Engineer: The target is the FeoA domain protein from Clostridium.

Target sequence: MFANLSMNKLRKSKNMSESKNRLPVHKFGVNLTEIEVGKSAKVRELQGNTILIKMLKSMGIIPDTIIIKKSAILAEGPIVIEKGPMQFAVGYEMARNIIVDPI

Starting binder sequence: MNYTREEKIEILKELIRELGEQVAKGMPVNLDSPEAREKVKNSGIYTPEEFELIVKGHDRFDKLVDDLVDEADDKTDEELDEEIEEMAKDLQ

Computed backbone of the complex, before any changes:
């Protein structure tokens, strides 16, 4: 009885520690693919490799920018966003790397 | 270990191209050829406005990668070291 309880607590503690250490540092919160079409969000963080981040910054997609999800044409297809007067199509995997705070 | 400036330029260009290919896997549909573009356009999946935005995104990305590769030729030895180090971390 006590041995099983101790092993369960140890497994739980070990799994929490290993899970925390193995979680992708770059994925916290909601990304652009997870908000509803038509909703506004504020960009919190850009993730992904250096080239992806440079691409997003060149489009003016940077932290604190307000964007609107205008359309999501297919499951895992391109997503159209609006930033001010401009519209952009981003790939689904790009969008997974745009961490946002829904408004 | 101790690369010449010209060797560092080529290393950086290869890193830019390789990381760019990783991003391209997540880009909208295949638009690499006129034939591929016509196929997507004629599929009826996208409105003309949506298709135009998708093409613009594809072309913007291609230009960005080309510009970064060209810029590597003009970087200082210190800049090359910093960017190589930064981008090499992304190759995981």

Analyst: All structures and binding outcomes here are computed, not measured.

Engineer: With the starting binder as the template, how does the Met27Tyr, Phe61Trp mutant compare in affinity?

Analyst: It is predicted to fall short. Loop residue Met27 only grazes the target, whereas Tyr27 lies against target Pro78, Val90 and Gly91 and hydrogen-bonds to Ala89's backbone. In helix 3, Trp61 keeps target Ile51 and Met55 and adds Leu52 and Met94. However, binder Pro28 and Tyr46 lose target Pro78, so the bulkier rings may disturb neighbouring packing.

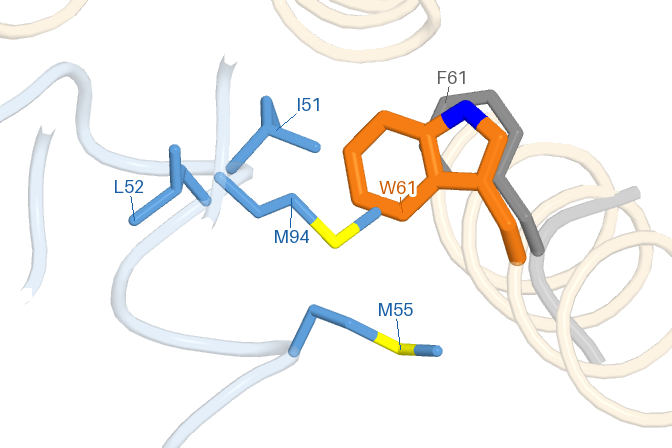
Phe61Trp, with the old side chain gray, the new one orange, and target Ile51, Leu52, Met55 and Met94 blue. Only one of the repeated predictions is pictured each time, with dashes for its possible hydrogen bonds; the text counts only contacts that most of the models share.

Engineer: Does the Gln22Leu, Met87Asn mutant still hold onto the target as well?

Analyst: No, its predicted hold is weaker. In helix 1, Leu22 touches target Asn21 but cannot make glutamine's hydrogen bond to target Asn49. In helix 4, Asn87 replaces packing against target Thr50 with a hydrogen bond. Either swap could be responsible.

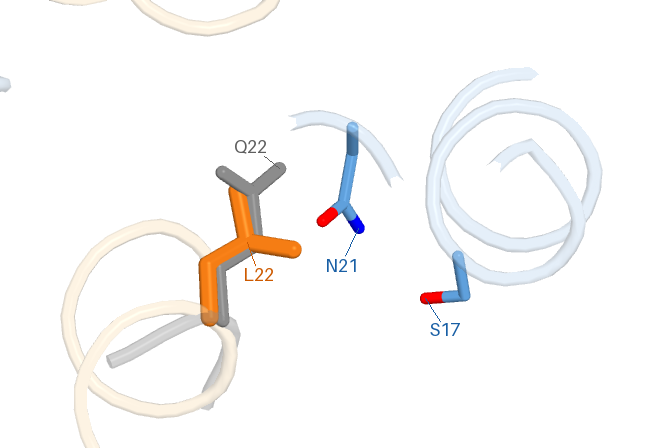
Gln22Leu beside target Ser17 and Asn21.

Engineer: Is binding better after Glu49Asp and Asp90Pro?

Analyst: No, it is predicted to be far worse. Asp90, in helix 4, rests against target Asn49 and hydrogen-bonds to Thr50's side chain and backbone. Proline loses all of this, and the pose shifts. Binder position 49, in helix 3, gives up only a faint touch on target Gln87, making proline the likelier cause.

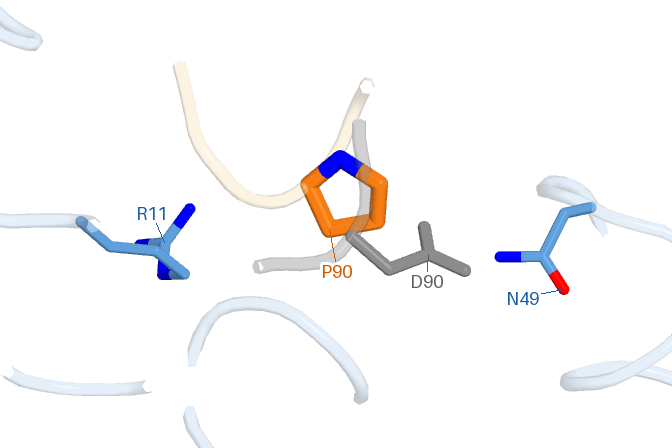
Asp90Pro with target Arg11 and Asn49.

Engineer: How does Glu50His with Ile54Trp compare with the template?

Analyst: The predicted affinities match closely. Both swaps sit in helix 3. His50 meets target Ile73 as glutamate does, while Trp54 keeps target Pro78 and reaches Val80 and Ala89. This nonpolar patch seems to accept a large ring without rewarding it.

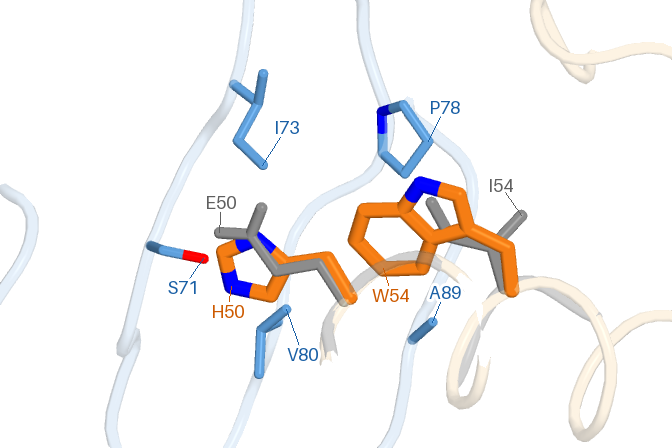
Ile54Trp and Glu50His with target Ile73, Pro78, Val80 and Ala89.

Engineer: Does the Tyr46His, Leu64Met mutant hold on as well as before?

Analyst: Yes, just as well in the prediction. The smaller His46 loosens the loop's contact with target Ile73 and Pro78. Met64, in helix 3, preserves leucine's packing against target Lys54 and Met55, as suits a similarly hydrophobic side chain.

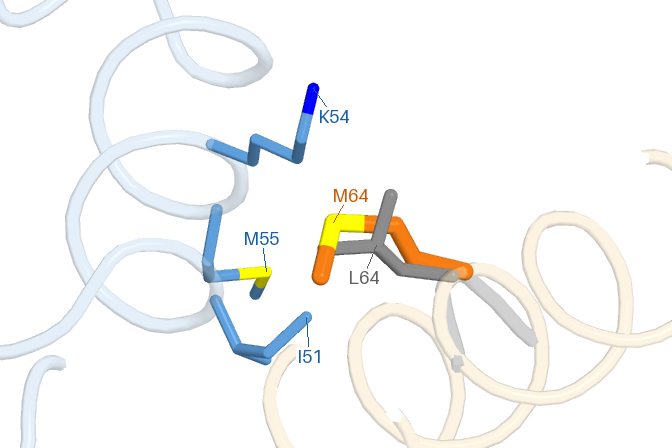
Leu64Met beside target Ile51, Lys54 and Met55.

Engineer: Do Gln22Asn and Asp90Thr improve binding, or not?

Analyst: Predicted binding is far worse. The shorter Asn22 loses its hydrogen bond to target Asn49. The binder sits differently, with Thr90 leaving target Thr50 to bond with Asn49 and touch Leu52 and Met94. A hydroxyl may be a poor substitute for aspartate's carboxylate, though both swaps could contribute.

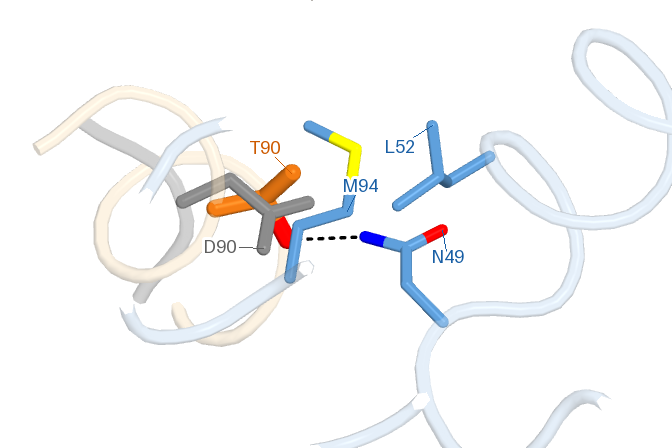
Asp90Thr with target Asn49, Leu52 and Met94.

Engineer: Where does the Glu50Tyr, Asp90His mutant stand against the template?

Analyst: Its computed affinity falls far short. In a different pose, Tyr50 meets target Pro85 and Met86 instead of Ile73, and His90 lies against target Leu52. The hydrogen bonds to target Thr50 are again missing.

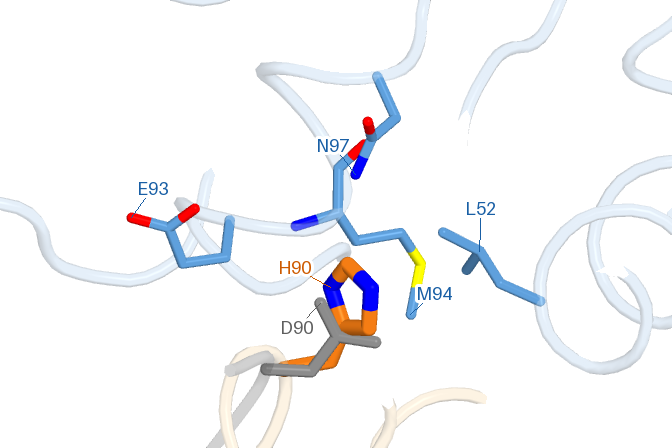
Asp90His with target Leu52, Glu93, Met94 and Asn97.

Engineer: Does the binder keep its hold with Pro28Phe and Leu68Arg?

Analyst: Yes, the modelled hold is about equal. Loop residue Pro28 nestles against target Pro78 and Gly91, while Phe28 only skims Pro78. In helix 3, Arg68 retains leucine's contact with target Lys54, perhaps through its hydrocarbon stem.

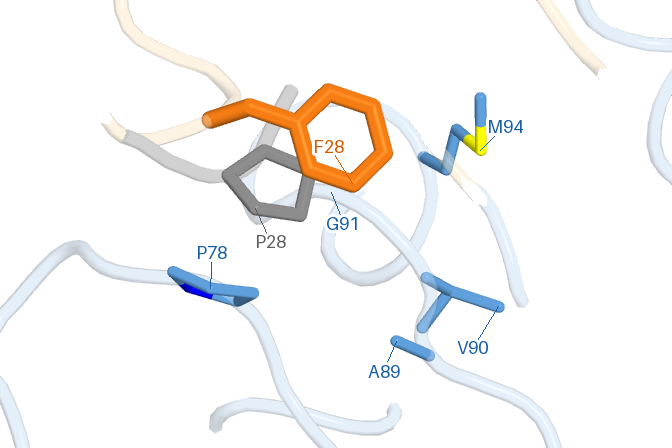
Pro28Phe near target Pro78, Gly91 and Met94.

Engineer: Is binding better after Leu68Arg and Asp90Asn?

Analyst: No, it is predicted to be far worse. No reliable pose emerges, so the new contacts are unknown. Since Arg68 is tolerated in the previous mutant, suspicion falls on Asn90. It has nearly aspartate's shape but no charge, suggesting that the carboxylate matters at target Thr50.

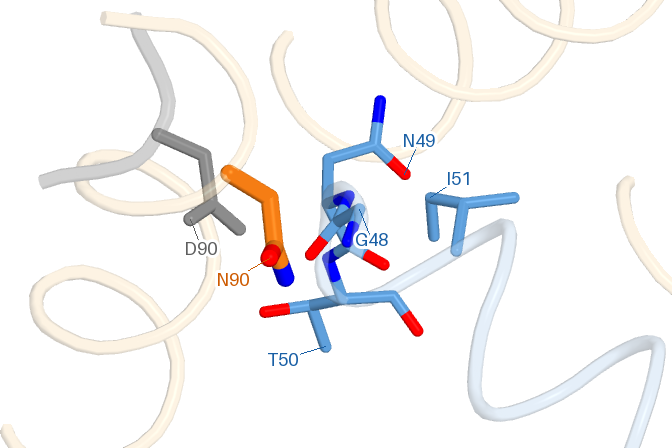
Asp90Asn laid onto the template's pose, beside target Gly48, Asn49, Thr50 and Ile51.

Engineer: How does the Arg60Phe, Glu86Ala mutant compare?

Analyst: It closely matches the template's predicted affinity. In helix 3, Phe60 keeps arginine's contacts with target Met55 and Met59, plausible partners for a ring, and adds Ser58. The pose shifts, and binder Leu64 loses target Lys54. Position 86, in helix 4, just brushes target Thr50 either way.

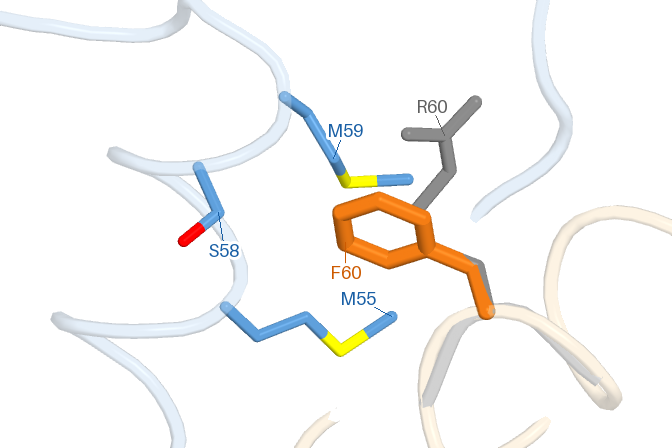
Arg60Phe with target Met55, Ser58 and Met59.

Engineer: Does the Ile45Phe, Glu50Arg mutant hold on as well?

Analyst: No, it is expected to hold far less well. The binder docks differently: loop position 45 loses target Leu74, and position 50 moves from target Ile73 to Pro85. The ring's bulk or the charge reversal could be the cause.

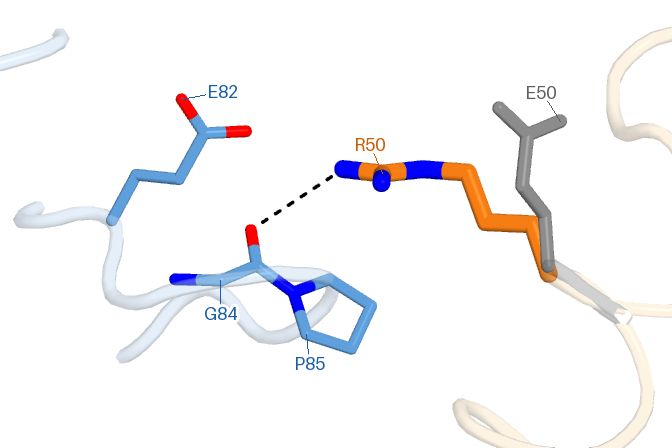
Glu50Arg with target Glu82, Gly84 and Pro85.

Engineer: Is binding better after Tyr3Phe and Glu86Ile, or not?

Analyst: Better, yes, by prediction, and this mutant becomes the template. Tyr3, in the opening loop, has no lasting contact, whereas Phe3 packs against target Lys9 and Leu10. Nearby, binder Glu7 forms a salt bridge with that lysine, and both it and binder Ile11 reach target Ser6. Ile86 still hardly meets target Thr50. Dropping the hydroxyl may help the ring settle against the target helix, but neither swap is tested alone.

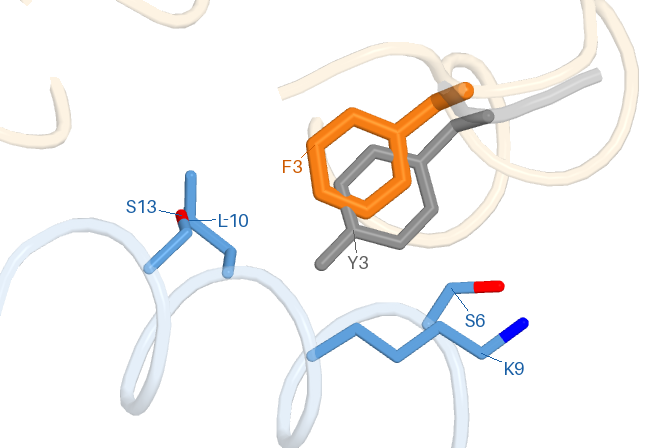
Tyr3Phe with target Ser6, Lys9, Leu10 and Ser13.

Engineer: How does Glu14Ser with Leu91Tyr compare with this new template?

Analyst: The predicted affinities are close. In helix 1, Ser14 keeps target Met7 and trades packing against Asn4 for a hydrogen bond. In helix 4, Tyr91 keeps target Met16, adds Met7 and Ser19, and hydrogen-bonds to Arg11 and Ser19's backbone. Losses elsewhere, including binder Glu18's bond to target Ser19, may offset these gains.

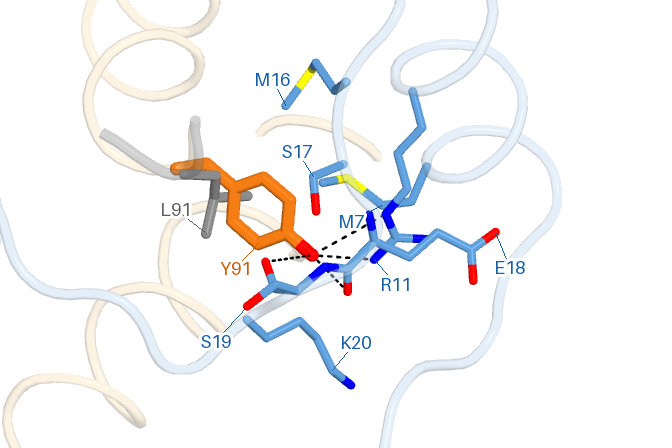
Leu91Tyr with target Met7, Arg11, Met16 and Ser19.

Engineer: Does the Ile45Val, Glu85Arg mutant still hold on as well?

Analyst: Yes, just as well, as modelled. Val45, branched like isoleucine, stays against target Leu74. Arg85, in helix 4, forfeits glutamate's salt bridge with target Lys14, which therefore looks dispensable.

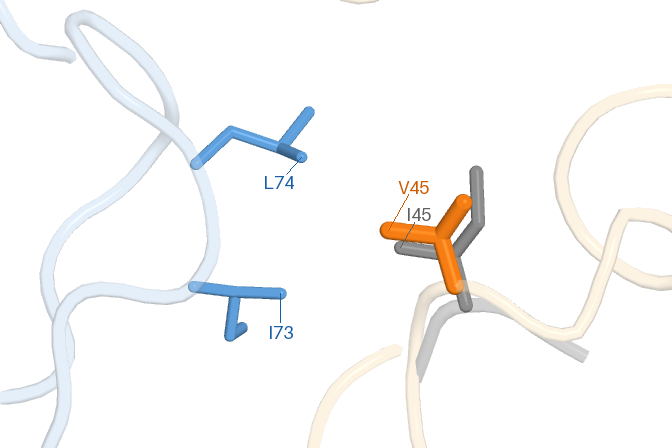
Ile45Val beside target Ile73 and Leu74.

Engineer: Is binding better after Met27Glu and Pro28Gly?

Analyst: Yes, predicted binding improves, and both swaps join the template. Met27's packing against target Met94 gives way to a hydrogen bond between the backbones of binder Glu27 and target Tyr92. Gly28, like proline in the outgoing template, makes only glancing contact. Binder Gly26 gains a backbone bond with target Glu93, and binder Ile45 and Phe61 reach target Ile73 and Met94 respectively. Glycine's flexibility may let the backbones pair, though the swaps' effects cannot be separated.

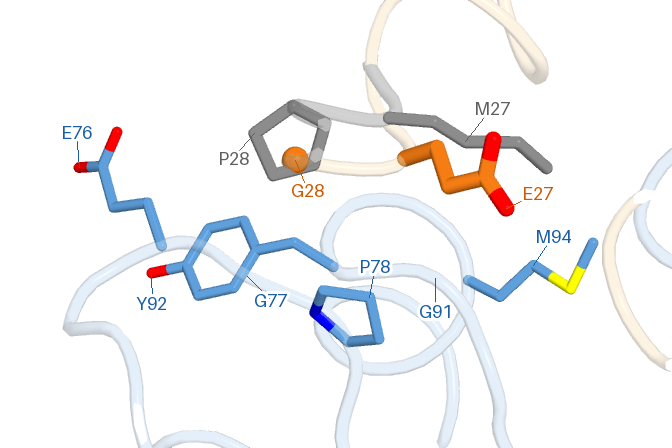
Met27Glu and Pro28Gly with target Glu76, Gly77, Pro78, Tyr92 and Met94.

Engineer: How does the Phe3Ile, Glu14Asp mutant compare in affinity?

Analyst: It is predicted to match the template closely. Ile3 loses target Lys9 and Leu10, the shorter Asp14 loses target Met7, and binder Glu7's salt bridge disappears. The contacts do not explain why this costs so little.

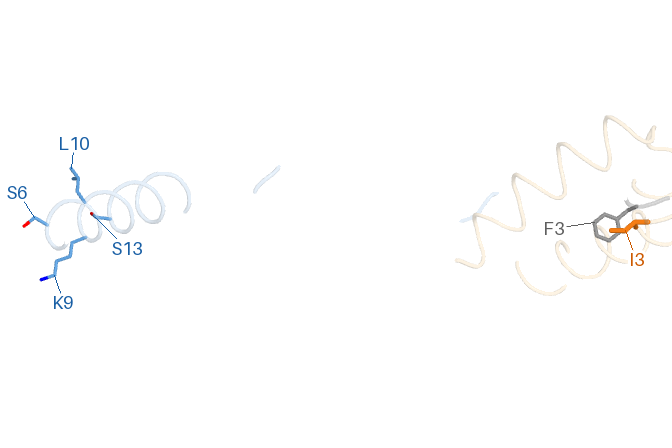
Phe3Ile with target Ser6, Lys9, Leu10 and Ser13.

Engineer: Does the binder hold on as well with Glu7Lys and Leu91Ile?

Analyst: Yes, the computed hold is about the same. Lys7, in helix 1, cannot form glutamate's salt bridge with target Lys9, Ile91 leaves target Met16, and binder Phe3 loses its packing. These contacts appear to contribute little.

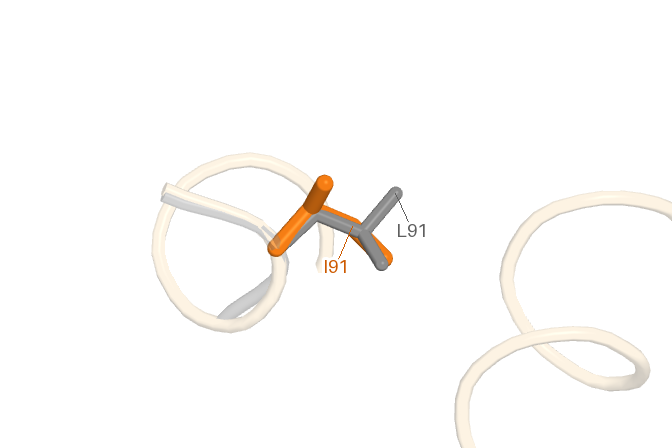
Leu91Ile, with no target residue close enough to be drawn.

Engineer: Which design is best overall?

Analyst: The one carrying Tyr3Phe, Met27Glu, Pro28Gly and Glu86Ile, which is predicted to bind far better than the starting binder.

Its sequence is: MNFTREEKIEILKELIRELGEQVAKGEGVNLDSPEAREKVKNSGIYTPEEFELIVKGHDRFDKLVDDLVDEADDKTDEELDEEIEIMAKDLQ

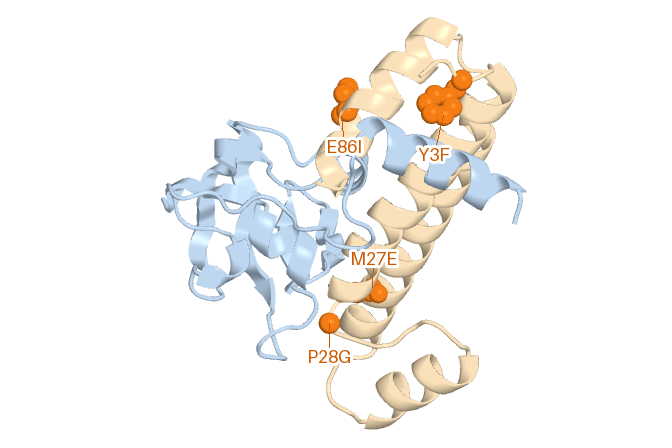
The final complex, with the target pale blue, the binder pale orange and the changed side chains as orange spheres.

Engineer: What does this target want from a binder?

Analyst: Above all, the predictions favor aspartate at binder position 90, hydrogen-bonded to target Thr50. That residue begins a helix, where exposed backbone amides suit a negative charge. Proline, threonine, histidine and asparagine all fare far worse, although each comes with another swap.

The favored design also covers target Ile51, Lys54 and Met55 with hydrophobic binder residues Leu19, Phe61, Leu64 and Met87, and keeps binder Gln22 bonded to target Asn49. Binder position 45 suits isoleucine or valine against target Leu74. Predicted gains come from Glu27 with Gly28, where the binder's backbone pairs with target Tyr92 and Glu93, and from binder Phe3 with Ile86, although Phe3's own contacts seem expendable.

Besides replacing Asp90, the predictions disfavor Ile45Phe with Glu50Arg most strongly, followed by Met27Tyr with Phe61Trp and Gln22Leu with Met87Asn. Mutants with rings at binder positions 54, 60 or 91 add contacts without improving predicted binding.